The binder, an antibody Fv, covers a patch of a WYL domain-containing protein from Myxococcota. Strands there present aromatic and aliphatic side chains, and the surrounding loops are rich in lysine and arginine.

Target sequence: MHADHQVFLDAIAAKRKLSVRFFDRKKNKERVVTCAPLDFGPLRGELEPVDRYQLWDLEGKRKPLNIPLLPADVVTMTPLDDTFDPATIITWAFKPGAWRVPRDWAEFS

Starting Fv: VH: QVQLKQSGPGLVAPSQSLSITCTVSGFEYIVDAVSWVRQPPGKGLEWLGVIEGKDEKDYNSALKSRLTISKDNSKSQVFLKMNSLQSEDTARYYCASYDFFDNAMDYWGQGTSVTVSA VL: DVLMTQSPLSLPVSLGDQASISCRSSQSLDNDYDYYLLEWYLQKPGQSPKLLIYKEDNRFSGVPNRFSGSGSGTDFTLKISRVEAEDLGVYYCFQDTHEPFTFGGGTKLEIK

Backbone model:
Amino acid sequence: MHADHQVFLDAIAAKRKLSVRFFDRKKNKERVVTCAPLDFGPLRGELEPVDRYQLWDLEGKRKPLNIPLLPADVVTMTPLDDTFDPATIITWAFKPGAWRVPRDWAEFS
Amino acid sequence: QVQLKQSGPGLVAPSQSLSITCTVSGFEYIVDAVSWVRQPPGKGLEWLGVIEGKDEKDYNSALKSRLTISKDNSKSQVFLKMNSLQSEDTARYYCASYDFFDNAMDYWGQGTSVTVSA
Amino acid sequence: DVLMTQSPLSLPVSLGDQASISCRSSQSLDNDYDYYLLEWYLQKPGQSPKLLIYKEDNRFSGVPNRFSGSGSGTDFTLKISRVEAEDLGVYYCFQDTHEPFTFGGGTKLEIK
């Protein structure tokens, strides 16, 4: 787990945007993105699952908007004053209980 | 348990329209989008389009003027409509779910065989 | 539109051989993230396509570890370390980086 793990969990509960600084392995450099925290867990299709911070790029100009980060690649996660609306991210039929991290996002919990 | 179940006609007269319904069920996670793909007999796969997000759509450039993809989220249904069918539109038509964690067409419907006969 | 060119079109093998399938894009698939939006699908005779590899090098659930993906930029490869009978069929690469999304032409893996 990253040192800012509780910041991530609190941001899910509060629907708070994060500024995340991370190391991009393929570009061999640090990057900073503004995102919504979605969950902490593996990619669905992995043969050998590894838990990742599942983030949604709120300012990306083109897909993909999801950013799955290994804890070791996270430098910092810093809460912002702004909040996000889960309905702007989750726009199709959603089954309650899909998340590993519990939250009160109404129909998107 | 995950299912994309397809329905629609198998035989269509030339110049008529095709309508196929894809009903999505059994998912325990976020499903971001539904794509449509076709395969003419003995040929490769051809991407037709996608509907994602609230109502974002993109279509195959060559078919865009004849295609409409729409959805009804309350029924977990996605619809493909293609107008002005010709014999070269004979193919098996698939819907597939797209998941924003995997970013891939991870589950596919059984396909709908469509024959356009003169 | 991005043209996806697969080679070879047909790949005859003996069971137990290594197989290597190439997919090349007419435009770079580089993006702002640490993964490529490039997938591999297998279609066995009479079946719907099935996802094998997503994000260039990630095996989908239930896919044996003899399958591996690699590549960057415009050049991507699917490898099968030891071909088994259930691996026979047509392999398609697919890019979902640049709209409209496009498939490769397919590579038929078949017994010599």

Every structure and every effect on binding described here is predicted by computation, not measured. Binder residues carry H: for the heavy chain or L: for the light chain, target residues have no prefix, and numbering runs sequentially along each chain. Each mutant is built on the baseline, the best design so far, and compared with it.

The first mutant, L:R59S in CDR-L2, is predicted to bind more weakly than the starting design. The arginine only grazes the target loop at G45, E46 and L47, and the serine mutant cannot be placed reliably on the target. Such light contact does not explain the loss, and the arginine stays.

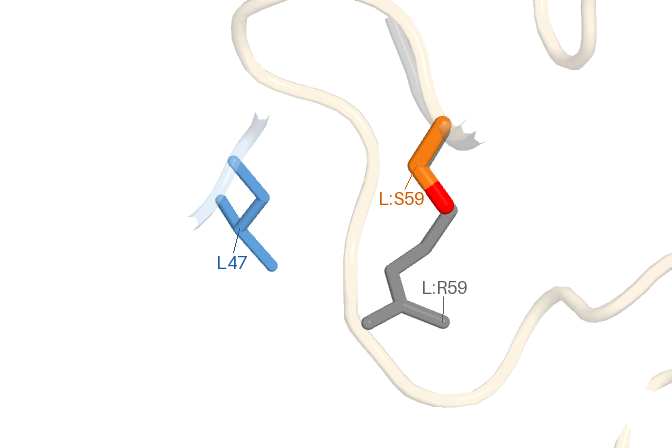
L:R59S near L47, with the mutant overlaid on the baseline pose and, as in all close-ups, the old side chain gray, the new one orange and target residues blue. Each close-up shows one of several predicted models, with close polar atoms joined by dashes; some don't hold up in repeat predictions, and the text doesn't count them.

H:F100P, in CDR-H3, also scores below the baseline. The phenylalanine rests against L38, W56, N66 and W92, a largely hydrophobic cluster. With proline, the model finds no dependable binding mode. Proline restricts the backbone and lacks an amide hydrogen, so it may distort the loop as well as remove the aromatic ring.

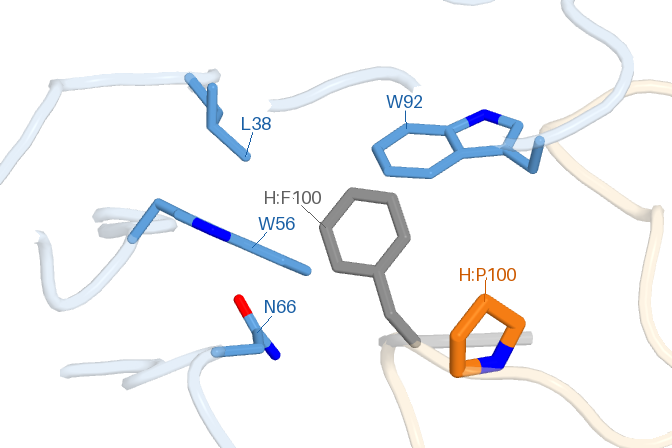
H:F100P with L38, W56, N66 and W92.

Pairing H:G53E in CDR-H2 with L:D34T in CDR-L1 leaves predicted binding about the same. The glutamate lies against W92, whereas the glycine only brushed T91. The threonine keeps the aspartate's contact with D24 and adds F22. Elsewhere, H:F101 trades Q54 for L38 and W92, while H:I30 leaves F94 and H:F100 leaves L38. Gains and losses may cancel, and neither mutation is kept.

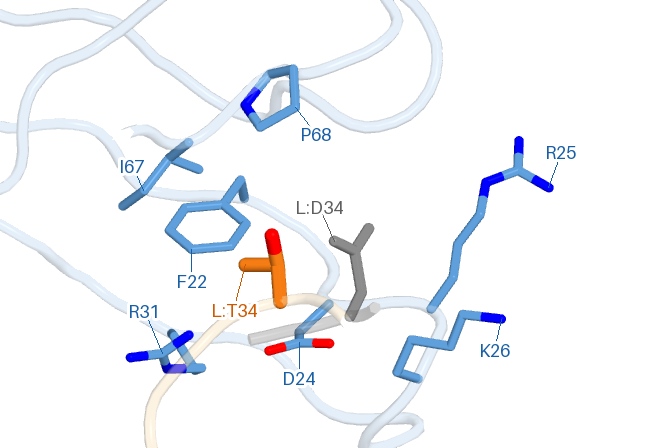
L:D34T with F22, D24 and neighboring target residues.

L:N58I, in CDR-L2, is predicted to boost binding greatly. The asparagine hardly reaches L43, but isoleucine nestles against both L43 and E46. A branched hydrocarbon probably suits the leucine and the methylenes of the glutamate better than a polar amide does. The heavy chain adjusts too: H:D32 hydrogen-bonds to the A93 backbone, H:D102 meets L43, and H:F101 moves from Q54 to W92. This mutant becomes the baseline.

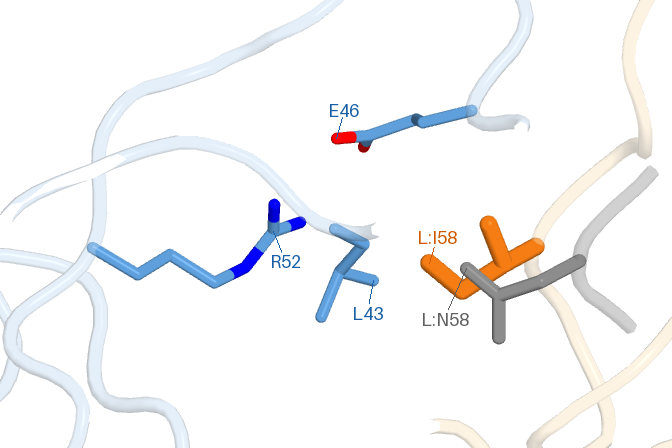
L:N58I with L43, E46 and R52.

H:I30M in CDR-H1, together with L:Y35E in CDR-L1, scores far below the new baseline. Before the change, the isoleucine touches A93 and K95, while the tyrosine lies against P68 and hydrogen-bonds to the N66 backbone. Afterward, the pose is too uncertain to read. Replacing a ring that covers proline with a carboxylate is a plausible cause, but the methionine could share the blame.

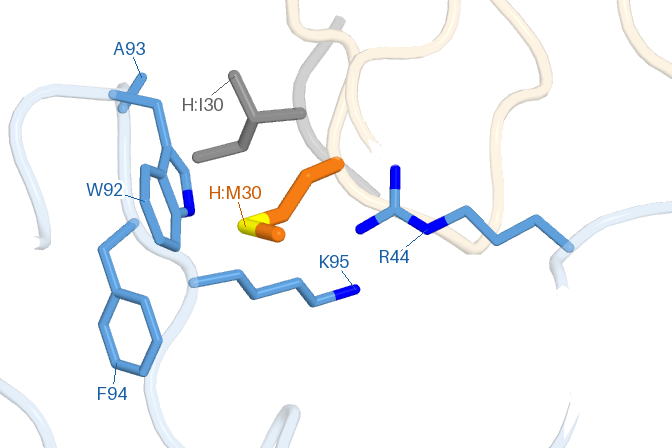
H:I30M near A93, F94 and K95, with the mutant overlaid on the baseline pose.

The combination of H:I30H and H:E52W is predicted to bind more tightly. Histidine contacts F94 in place of A93 and K95. In CDR-H2, the glutamate, which paired with K63 in the starting design, by now scarcely touches it, whereas tryptophan lies against that lysine. An indole offers a broad face to a lysine's hydrocarbon stem, which may help, although the two mutations cannot be judged separately. H:D32 and H:F100 lose W92, but CDR-L1 gains contacts with K27 and R31. Both mutations are carried forward.

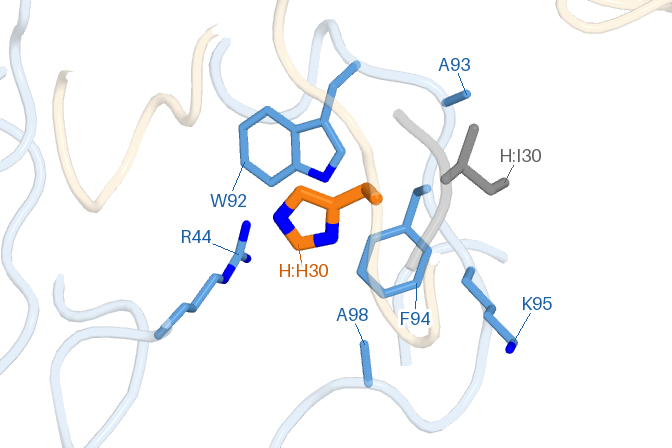
H:I30H with F94 and neighbors including R44, W92, A93 and K95.

H:F100E with L:Y33W is predicted to diminish binding sharply. The glutamate gives up the phenylalanine's contact with W56 and forms a salt bridge with K63. In CDR-L1, the tyrosine had touched I67 and hydrogen-bonded to D57 and, through its backbone, to K27; the tryptophan sits at K63 and P64 instead. The neighboring residues L:D30, L:N31 and L:D32 also lose contacts with K27 and R31. Whichever mutation is responsible, the new salt bridge does not make up the difference.

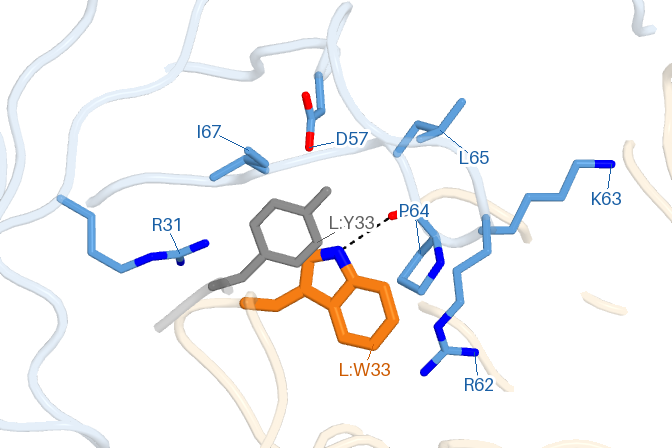
L:Y33W with D57, K63, P64, I67 and nearby target residues.

H:F100G on its own scores far below the baseline. Glycine has no side chain to cover W56 and only skims N66. The same CDR-L1 contacts with K27 and R31 disappear, although the light chain is unchanged. Removing hydrophobic bulk here, or making the loop more flexible, seems to unsettle the wider interface.

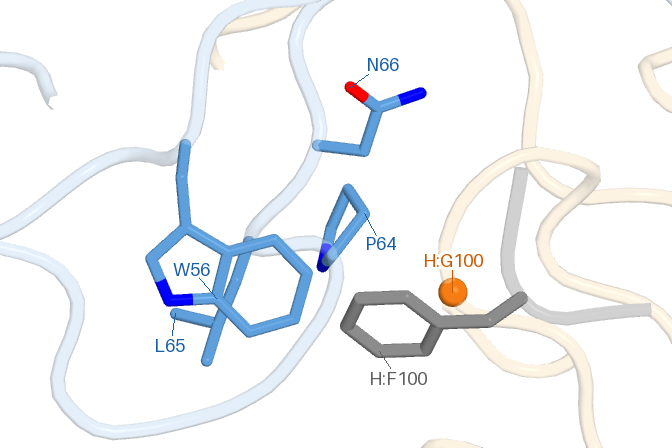
H:F100G with W56, P64, L65 and N66.

The mutant carrying H:K54D and H:F100V is predicted to bind more tightly. In CDR-H2, aspartate keeps the lysine's contact with T91 and adds a salt bridge to K63, replacing a like charge with a complementary one. Valine contacts W92 where phenylalanine contacted W56, and H:D32 gains a salt bridge with R44. Neither mutation can take sole credit, but position H:100 evidently need not be aromatic. Set beside proline, glutamate and glycine, valine suggests that it needs a hydrophobic side chain on an ordinary backbone. The pair joins the baseline.

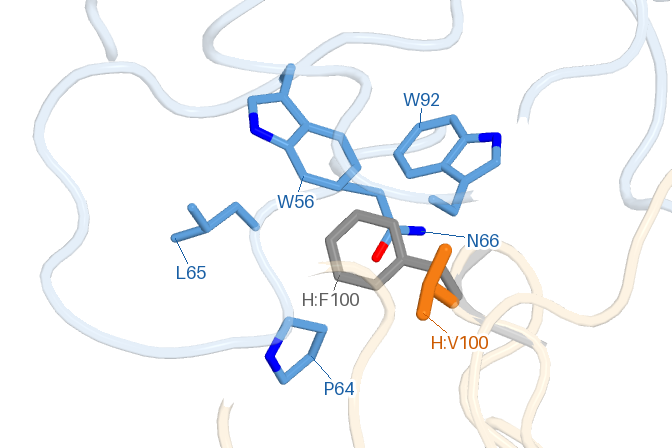
H:F100V with W56, W92 and the stretch from P64 to N66.

H:G53S scores above that baseline. Glycine makes only glancing contact with T91 and W92, while serine fits against both and hydrogen-bonds to K63 and T91. Its small hydroxyl appears to fill a gap and find polar partners without crowding them. Around it, H:D32 switches its salt bridge from R44 to K63, H:E56 lets go of K63, and H:V100 reaches W56. The serine is kept.

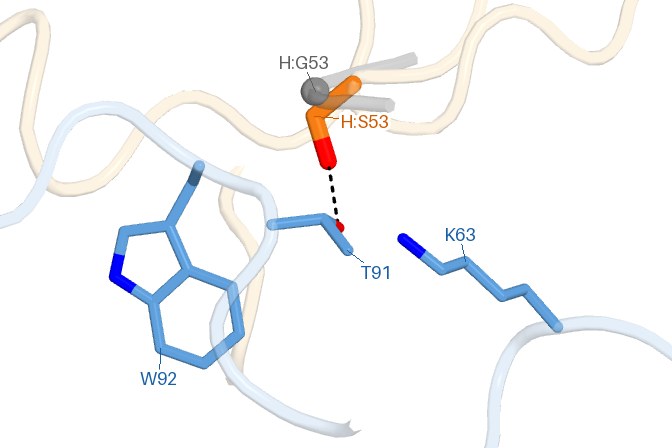
H:G53S with K63, T91 and W92.

With H:N103H in CDR-H3, the Fv is predicted to bind much more weakly. Both side chains touch P64, but only asparagine hydrogen-bonds to N66. The backbone hydrogen bond from H:F101 to N66 goes too, as does the one between H:S53 and K63. The larger ring probably cannot reproduce the amide's geometry, and new contacts at R44 do not compensate.

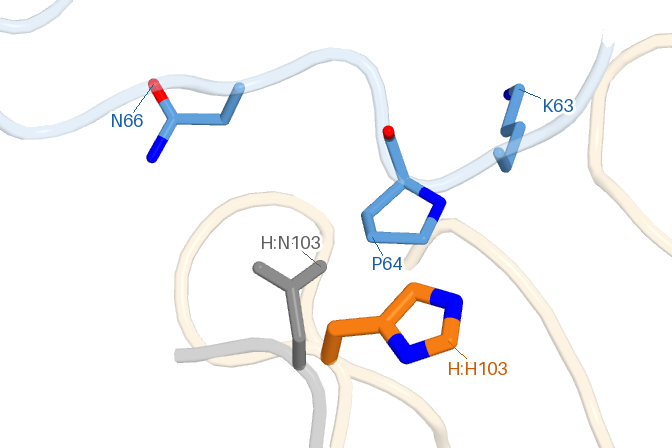
H:N103H with K63, P64 and N66.

The framework mutation L:Y54L makes no appreciable difference to predicted binding. Tyrosine covers L43 and G45 and hydrogen-bonds to the E46 backbone, whereas leucine just brushes L43. The contacts do not explain why this costs so little, a reminder that a visible interaction need not be an essential one. The baseline retains tyrosine.

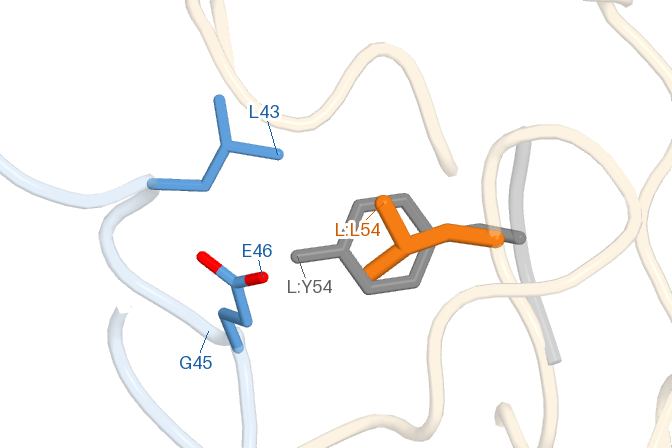
L:Y54L with L43, G45 and E46.

Combining H:F101Q with L:I58V is predicted to diminish binding severely. In the baseline, the CDR-H3 phenylalanine sits among L38, N66, W92 and W99, and the isoleucine rests on E46. The mutant yields no trustworthy pose. Putting a polar amide into that hydrophobic cluster looks like the more disruptive change, though shortening the isoleucine may also matter.

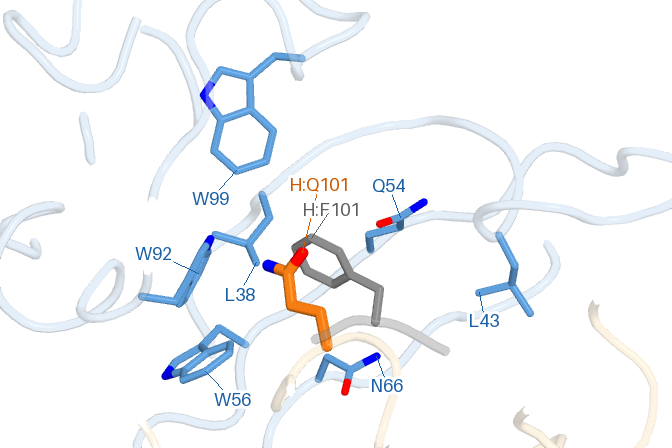
H:F101Q with L38, N66, W92, W99 and nearby target residues.

H:V31L in CDR-H1 plus H:D99W in CDR-H3 scores far below the baseline. The valine's faint contact with W92 gives way to a leucine with no consistent partner. Tryptophan lies against R44 but cannot replace the aspartate's salt bridge to it. H:D102 forms its own bridge to R44, while H:D32 and H:S53 lose contacts with K63. The missing charge and the added bulk are both possible causes.

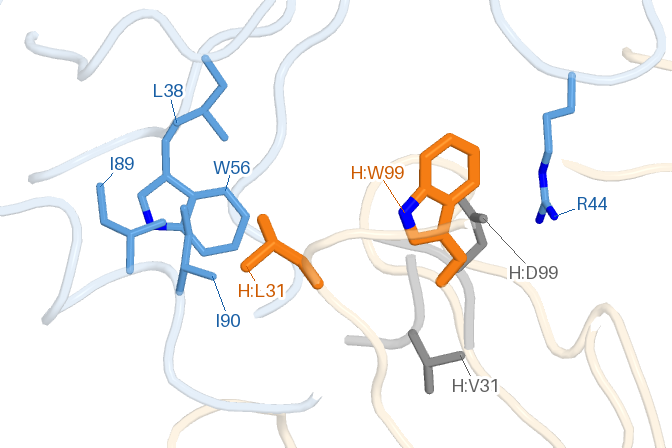
H:V31L and H:D99W with L38, R44, W56, I89 and I90, the baseline binder overlaid on the mutant pose.

H:D54L is predicted to bind more weakly. By this stage the aspartate no longer bridges to K63 and simply touches T91, as leucine also does. The differences lie nearby: H:S53 loses its hydrogen bond to K63, H:D32 its close contact with that lysine, and H:H30 shifts from R44 to W92. Aspartate may help organize the loop around K63, which would fit its replacing lysine in an earlier improvement.

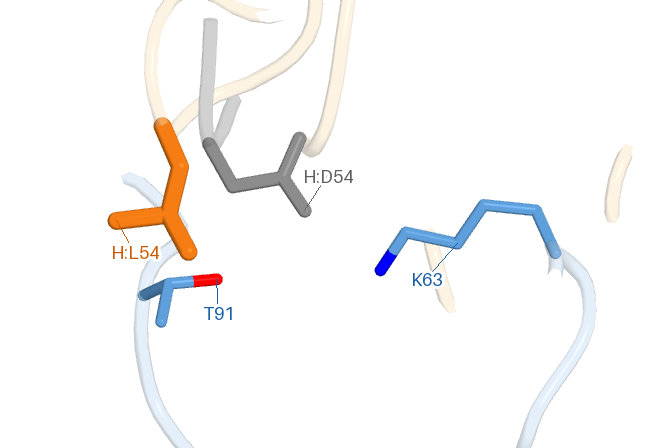
H:D54L with K63 and T91.

H:S53N is predicted to diminish binding substantially. Asparagine preserves the contact and hydrogen bond with T91 but loses both K63 and W92. Farther away, H:F101 parts from W99 and H:D102 loses its hydrogen bond to the R44 backbone. Size alone is an incomplete explanation, since glutamate was tolerated here in an earlier double mutant. The serine hydroxyl more likely has just the reach to serve K63 and T91 together.

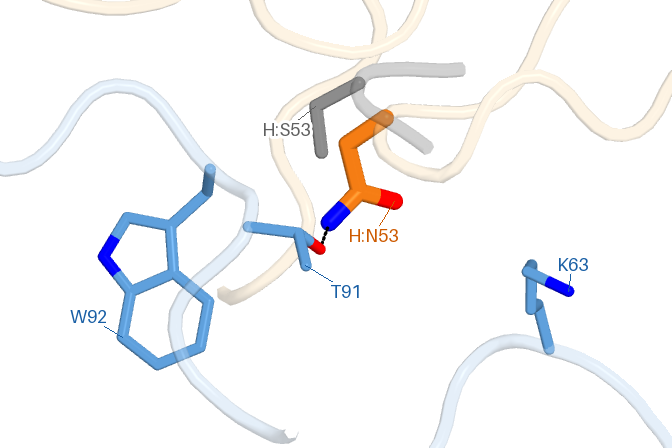
H:S53N with K63, T91 and W92.

H:F27E in CDR-H1, paired with L:I58K, scores far below the baseline. The phenylalanine is only marginally in touch with R44, and the glutamate finds no lasting contact. The lysine lies against L43 rather than E46 and brings its positive charge close to R52, where repulsion is likely. H:D102 gains a salt bridge to R44 but loses its hydrogen bonds to the backbone of R44 and G45. The result fits a preference for a nonpolar residue at L:58, although H:F27E may contribute.

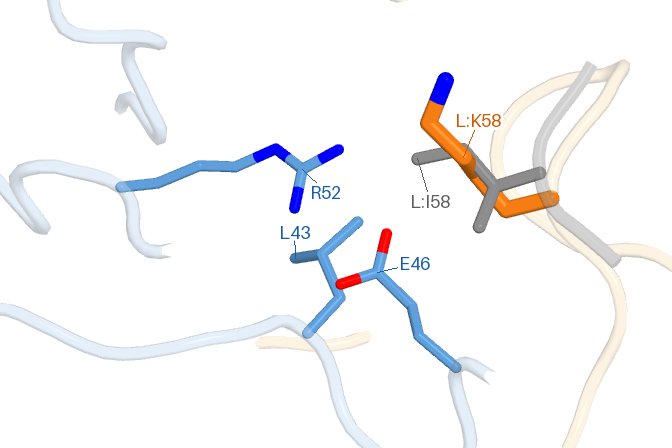
L:I58K with L43, E46 and R52.

The best design overall is the baseline established by H:G53S, which also carries L:N58I, H:I30H, H:E52W, H:K54D and H:F100V. It is predicted to bind far more tightly than the starting Fv, and its interface is modelled with confidence.

Final Fv: VH: QVQLKQSGPGLVAPSQSLSITCTVSGFEYHVDAVSWVRQPPGKGLEWLGVIWSDDEKDYNSALKSRLTISKDNSKSQVFLKMNSLQSEDTARYYCASYDVFDNAMDYWGQGTSVTVSA VL: DVLMTQSPLSLPVSLGDQASISCRSSQSLDNDYDYYLLEWYLQKPGQSPKLLIYKEDIRFSGVPNRFSGSGSGTDFTLKISRVEAEDLGVYYCFQDTHEPFTFGGGTKLEIK

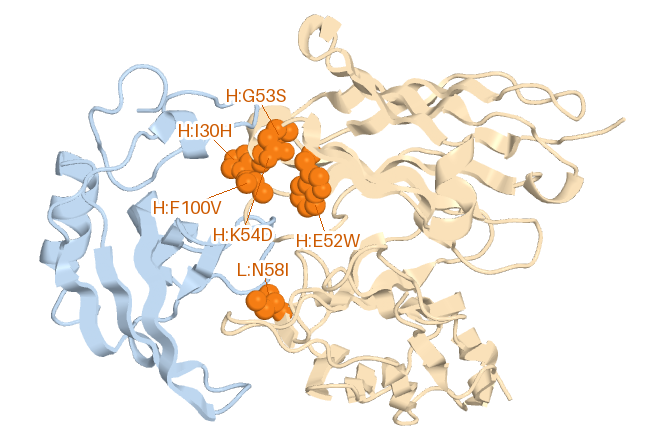
The final complex, with the target pale blue, the binder pale orange and side chains that differ from the start as orange spheres.

Against this target, the predictions favor hydrophobic CDR-H3 side chains over L38, W56, W92 and W99, here valine at H:100 and phenylalanine at H:101, with asparagine at H:103 hydrogen-bonding to N66. Around K63 and T91, they favor serine at H:53 and aspartate at H:54, accompanied by tryptophan at H:52, which was tested only together with histidine at H:30. Beside L43 and E46, isoleucine at L:58 gives the largest single step, and arginine is preferred to serine at L:59. Aspartate at H:99, facing R44, and the tyrosines at L:33 and L:35 are worth keeping, though that evidence comes from double mutants.

The predictions argue against glycine or proline at H:100, histidine at H:103, asparagine at H:53 and leucine at H:54. More tentatively, they disfavor polar or charged groups in the hydrophobic cluster and a positive charge near R52. Despite the target's many basic residues, an extra salt bridge is no guarantee of a predicted gain when it comes at the expense of close packing and well-placed hydrogen bonds.